The target, an ABM domain-containing protein from Actinomycetota, offers a binder a largely helical surface on which greasy and polar residues alternate. A25, F26, P28, A32, L33 and I70 form a hydrophobic stretch, while E17, N24, Q73 and Q77 need polar partners or at least tolerant neighbors. The problem is to cover the first group without stranding the second.

Target sequence: MFCVISQWTATEDLSDELEATVQNAFVPGIMALGAVSVHFVETDERSMQVVTVYPDEETANVAREKQEAIRAQAVDQMPVQYVGEVRGRVFANG

The starting binder is a nanobody, and both chains are numbered sequentially. In its modelled pose, binder L29, F32 and Y33 (CDR1) and I52, L53 and I56 (CDR2) supply most of the packing, N27 hydrogen-bonds to target E17, and K99 (CDR3) lies against N24 and P28. All structures here are computed, and every change in binding is a model's forecast, not a laboratory observation.

Starting binder sequence: QVQLQESGGGLVQAGGSLRLSCAASGNRLARFYMGWYRQAPGKEREFVAAIILGVIIIYADSVKGRFTISRDNAKNTVYLQMNSLKPEDTAVYYCASLKGLYWGQGTQVTVSS

The first variant carries F32→L and Y33→F, both in CDR1, and its predicted effect on binding is favorable. F32 packs on target T21, F26, Q77 and M78; L32 keeps only Q77. F33 retains Y33's packing on A25 and P28. Nearby, R28 gains a hydrogen bond to Q77, and L53 picks up A25 but loses its backbone hydrogen bond to Q73. Dropping the tyrosine hydroxyl probably suits the greasy A25/P28 contact, though the edits are not separated. This variant becomes the incumbent.

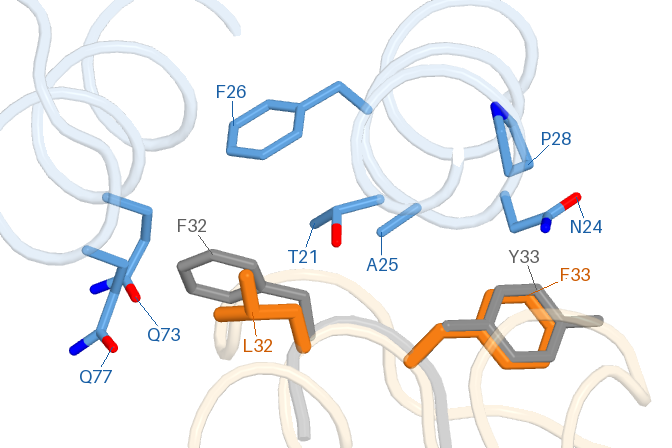
F32→L and Y33→F, with the old side chains in gray, the new ones in orange and target residues including A25, P28 and Q77 in blue. In every panel, a dashed line is a polar contact in that particular model; a bond that most other predictions lack is treated as absent in the text.

Next, I56→L in CDR2 is paired with L98→F in CDR3. The binding of this variant is predicted to be far weaker than the incumbent's. I56 packs on target K66, and L56 reaches G29 and L33 as well. L98 makes only slight contact with T21, N24 and A25, whereas F98 packs on A20, T21 and N24. Both edited positions gain contacts, but R28, I52 and K99 each lose one. The larger ring at 98 may crowd its neighbors. The incumbent stands.

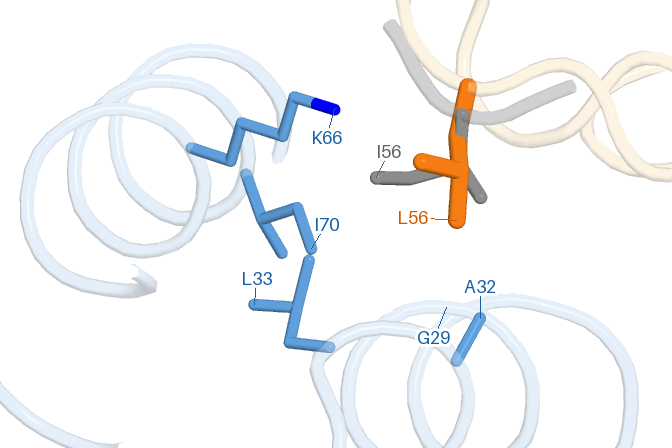
I56→L beside target G29, L33 and K66.

R28→K in CDR1 and L101→W in CDR3 together probably impair binding, and by a large margin. R28 hydrogen-bonds to both the backbone and the side chain of target Q77; K28 hardly meets that residue. L101 lies at the edge of A20 and N24, while W101 packs on D16 and A20. L98 and Y102 gain contacts, but L29 loses E17. Lysine keeps the positive charge yet not the hydrogen bonds, so charge alone is probably not what R28 provides. The incumbent is retained.

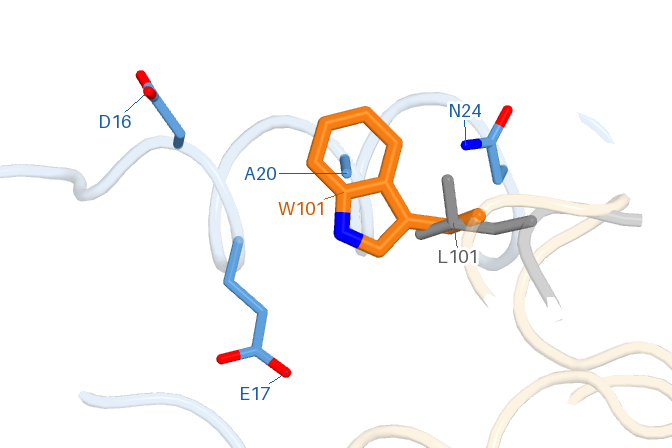
L101→W beside target D16, A20 and N24.

For I52→Y in CDR2 with L101→A in CDR3, the predicted effect on binding is strongly unfavorable. I52 packs on target A25, P28 and G29, and L101 only grazes A20 and N24. The model does not place the variant reliably, so its new contacts cannot be read. A plausible reason is that tyrosine is too bulky and polar for the small, greasy patch that I52 covers. The incumbent is unchanged.

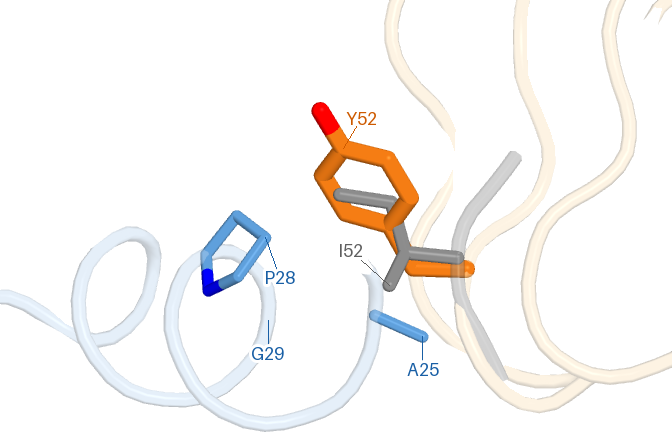
I52→Y beside target A25, P28 and G29.

The variant assessed next joins I58→L in CDR2 with K99→S in CDR3, and its predicted binding is stronger than the incumbent's. Both I58 and L58 pack on target A32. K99 packs on N24 and P28; S99 gives up P28 but stays against N24 and hydrogen-bonds to its backbone. A short hydroxyl side chain probably suits this polar spot better than a long charged one, although the share owed to L58 is unknown. This variant becomes the incumbent, now with L32, F33, L58 and S99.

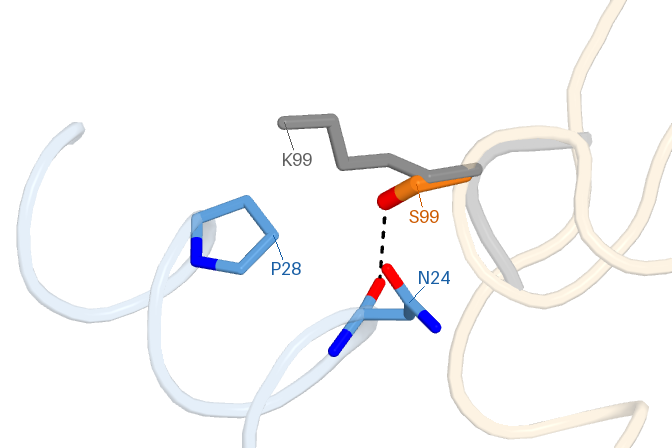
K99→S beside target N24 and P28.

R28→T and R31→F, both in CDR1, probably impair binding severely. R28 holds its two hydrogen bonds to target Q77, and R31 just brushes the same residue. In the model neither T28 nor F31 keeps a steady contact with the target. Threonine is likely too short to replace the arginine's reach, and F31 offers nothing in compensation. The incumbent remains.

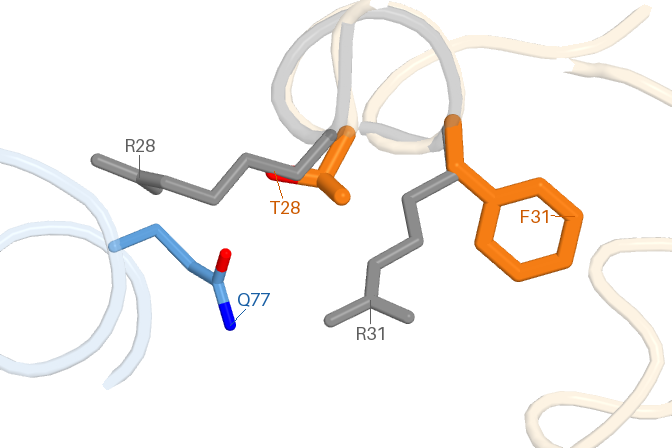
R28→T and R31→F beside target Q77.

L29→N in CDR1 and L98→T in CDR3 make up a variant with a strongly unfavorable predicted effect. L29 packs on target E17 and T21, and L98 lies loosely by T21, N24 and A25. The predicted pose is too uncertain to show what N29 and T98 do. Both edits exchange a greasy side chain for a smaller polar one, which probably costs packing. The incumbent holds.

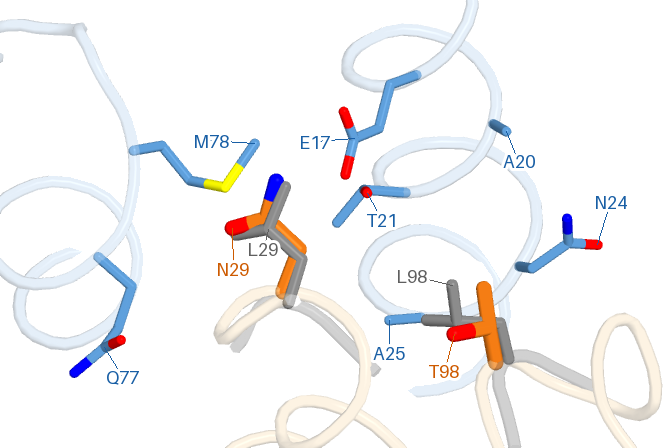
L29→N and L98→T beside target residues including E17, T21 and N24.

With L32→T in CDR1 and L53→T in CDR2, binding is predicted to be far weaker than the incumbent's. T32 keeps L32's packing on target Q77 and adds a hydrogen bond to it. L53 packs on A25, F26 and I70, whereas T53 keeps only I70 and adds Q73. The binder also shifts: F33 leaves A25 and P28, and R28 loses its hydrogen bond to the Q77 side chain. Threonine is probably too small and polar to fill the greasy area under L53. The incumbent is kept.

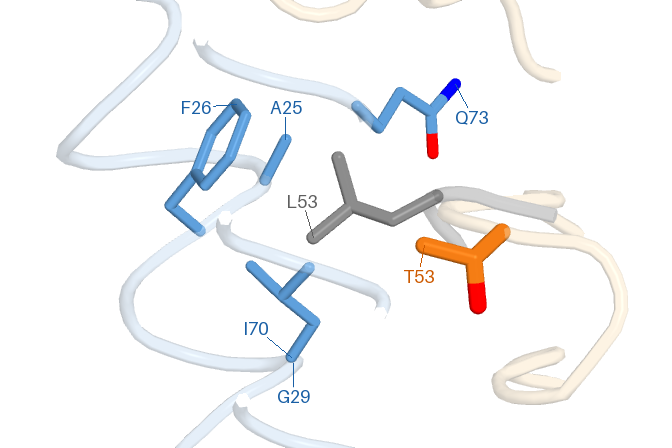
L53→T beside target A25, F26, I70 and Q73.

L29→I and L32→V, both in CDR1, probably impair binding, again by a wide margin. L29 packs on target E17 and T21, and L32 on Q77. No trustworthy placement emerges for I29 or V32, so the contacts do not explain the loss. Both edits stay greasy but move the branch point closer to the backbone, so side-chain shape may matter here as well as hydrophobicity. The incumbent is unaltered.

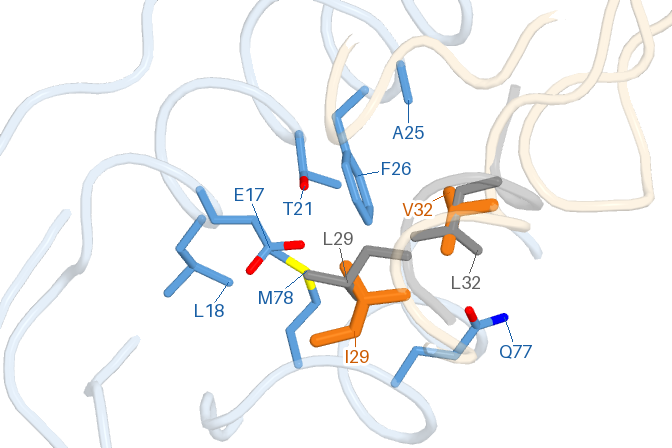
L29→I and L32→V beside target residues including E17, T21 and Q77.

L32→A in CDR1 with L101→I in CDR3 has a predicted effect that is strongly unfavorable. L32 packs on target Q77; A32 only skims T21, A25 and Q77. I101 touches N24 as lightly as L101 does, without A20. L53 gains Q73, but R28 loses its hydrogen bond to the Q77 side chain. Alanine is probably too small to cover Q77. The incumbent carries on.

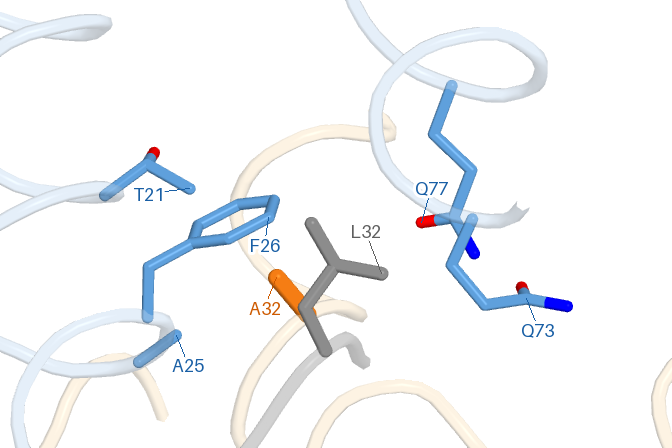
L32→A beside target T21, A25 and Q77.

In the variant with N27→R in CDR1 and S99→T in CDR3, binding is predicted to be much weaker than the incumbent's. N27 hydrogen-bonds to target E17, while S99 packs on N24 and hydrogen-bonds to its backbone. The modelled pose is not secure enough to show either replacement at work. Arginine's charge could in principle suit E17, so the loss is not readily explained; the extra methyl of T99 may fit poorly beside N24. The incumbent stays.

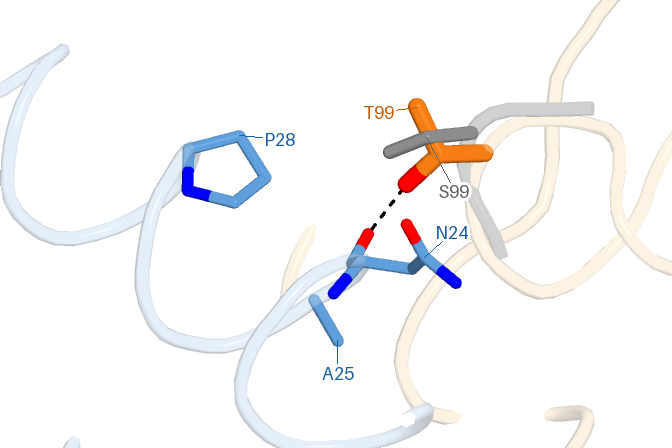
S99→T beside target N24, A25 and P28.

R28→G in CDR1 and L58→N in CDR2 probably impair binding, to a plain rather than a large degree. R28 makes two hydrogen bonds to target Q77, and G28, with no side chain, makes no steady contact. L58 packs on A32, which N58 scarcely meets. The lost contacts at both positions fit the result, but their shares cannot be divided. The incumbent persists.

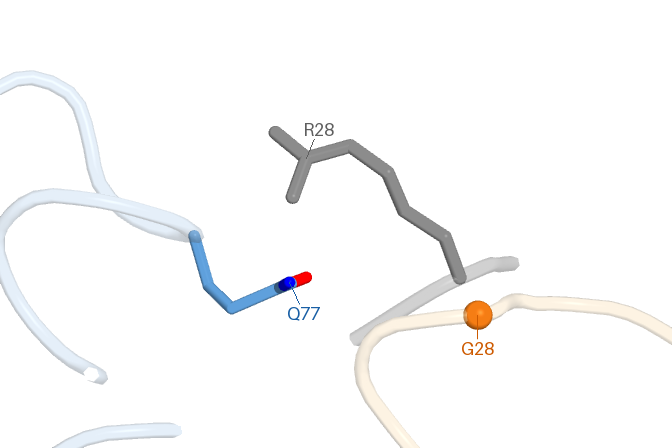
R28→G beside target Q77.

For R28→S with L29→K, both in CDR1, the predicted effect on binding is unfavorable, again plainly so. S28 is left with a faint touch on target Q77 in place of R28's hydrogen bonds. L29 packs on E17 and T21; K29 packs on L18, T21 and M78 instead. Despite the opposite charges, the model shows no K29 contact with E17, so the new lysine probably fails to repay what is lost. The incumbent is not replaced.

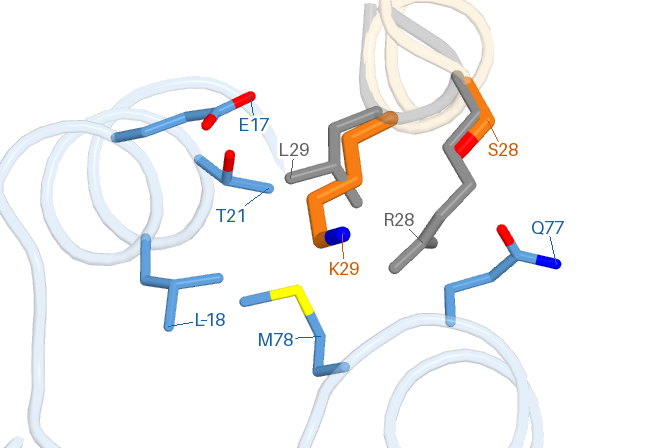
L29→K and R28→S beside target residues including E17, T21 and Q77.

L29→D in CDR1 is tried with L53→W in CDR2, and the resulting binding is predicted to be far weaker than the incumbent's. D29 hydrogen-bonds to target T21 and Q77 but loses E17. W53 keeps A25, F26 and I70 and adds Q73, A74 and hydrogen bonds. Meanwhile R28 loses both hydrogen bonds to Q77, and L32 loses its packing there. An acidic side chain near E17 is probably unwelcome, however many contacts W53 adds. The incumbent endures.

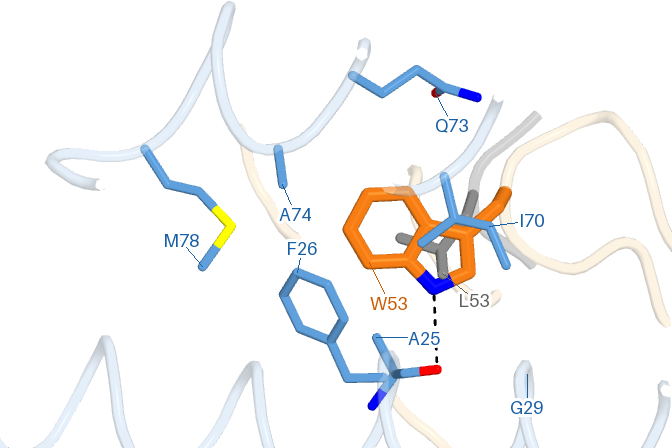
L53→W beside target residues including A25, F26, Q73 and A74.

L29→K in CDR1 and I52→G in CDR2 probably impair binding by a large margin. L29 packs on target E17 and T21, and I52 on A25, P28 and G29. The new pose is too doubtful to yield contacts. Glycine has no side chain with which to cover the greasy patch under I52, which is a likely part of the cost. The incumbent is left in place.

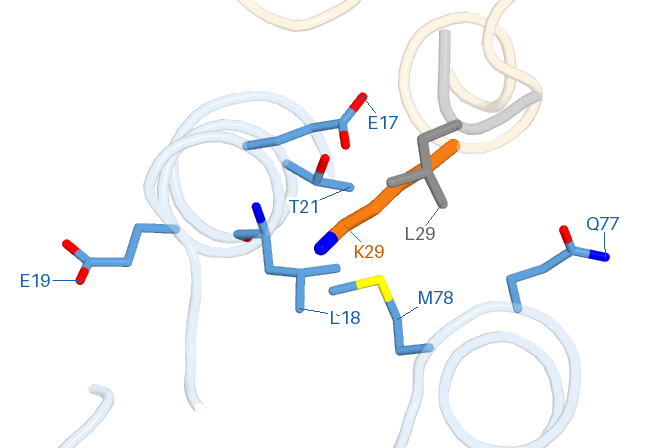
L29→K, with the variant laid onto the earlier design's pose, beside target residues including E17, T21 and Q77.

L53→I and L58→E, both in CDR2, have a predicted effect close to null. I53 keeps L53's packing on target A25, F26 and I70 and adds Q73. E58 still packs on A32, as L58 does. L32 also gains F26, and I56 gains I70. Isoleucine probably serves about as well as leucine at 53, though a small gain from one edit could hide a small loss from the other. With no predicted advantage, the incumbent is kept.

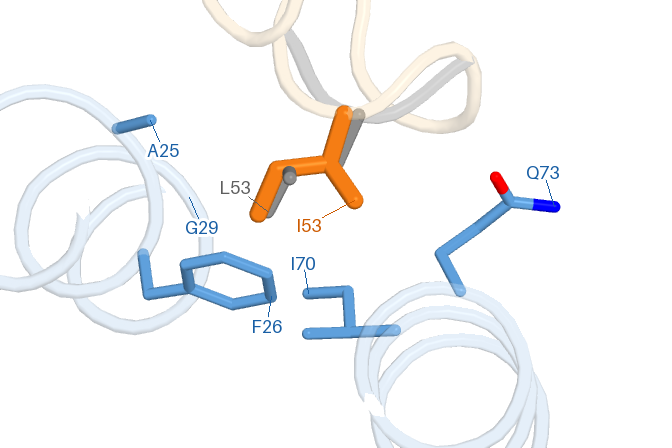
L53→I beside target A25, F26, I70 and Q73.

The best design overall is therefore the one with F32→L, Y33→F, I58→L and K99→S. It is predicted to bind far better than the starting binder, with moderate confidence in its modelled interface.

Final binder sequence: QVQLQESGGGLVQAGGSLRLSCAASGNRLARLFMGWYRQAPGKEREFVAAIILGVIILYADSVKGRFTISRDNAKNTVYLQMNSLKPEDTAVYYCASLSGLYWGQGTQVTVSS

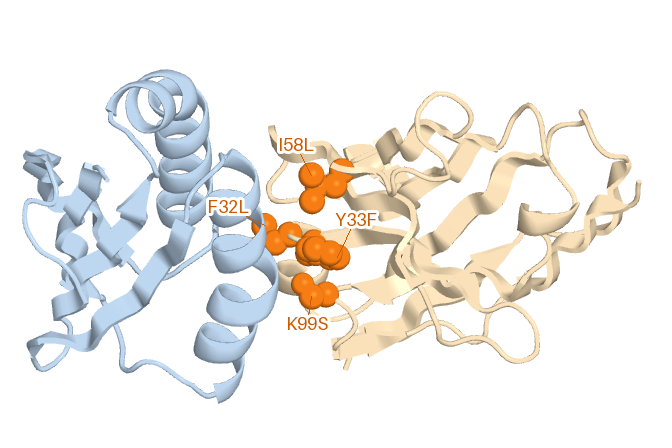
The whole complex, target in pale blue and binder in pale orange, with the side chains that differ from the start as orange spheres.

The predictions favor a binder that covers the A25/F26/P28/I70 stretch with compact greasy side chains and meets the polar rim with a few well-placed hydrogen bonds. At 52, isoleucine over A25, P28 and G29 is preferred to tyrosine or glycine. At 53, leucine or isoleucine suits A25, F26 and I70, whereas the variants with threonine or tryptophan fare badly. At 33, phenylalanine keeps the packing on A25 and P28 without a hydroxyl.

Around Q77, arginine at 28 is favored: lysine, threonine, glycine and serine all lose its hydrogen bonds, and every variant carrying them is predicted to be worse. Leucine is the best choice seen at 32 and 29, where smaller, polar, charged or differently branched replacements all accompany losses. Serine at 99 suits N24, and asparagine at 27 is worth keeping for E17. Position 58, over A32, seems more tolerant, since glutamate there comes with no clear loss.

What to avoid is extra bulk or polarity in the greasy center, and judging an edit by contact count alone, since variants that gain contacts at the edited positions can still be predicted to bind far worse. Most edits were made in pairs, so these preferences, especially at 27, 98 and 101, remain provisional until each change is tested alone.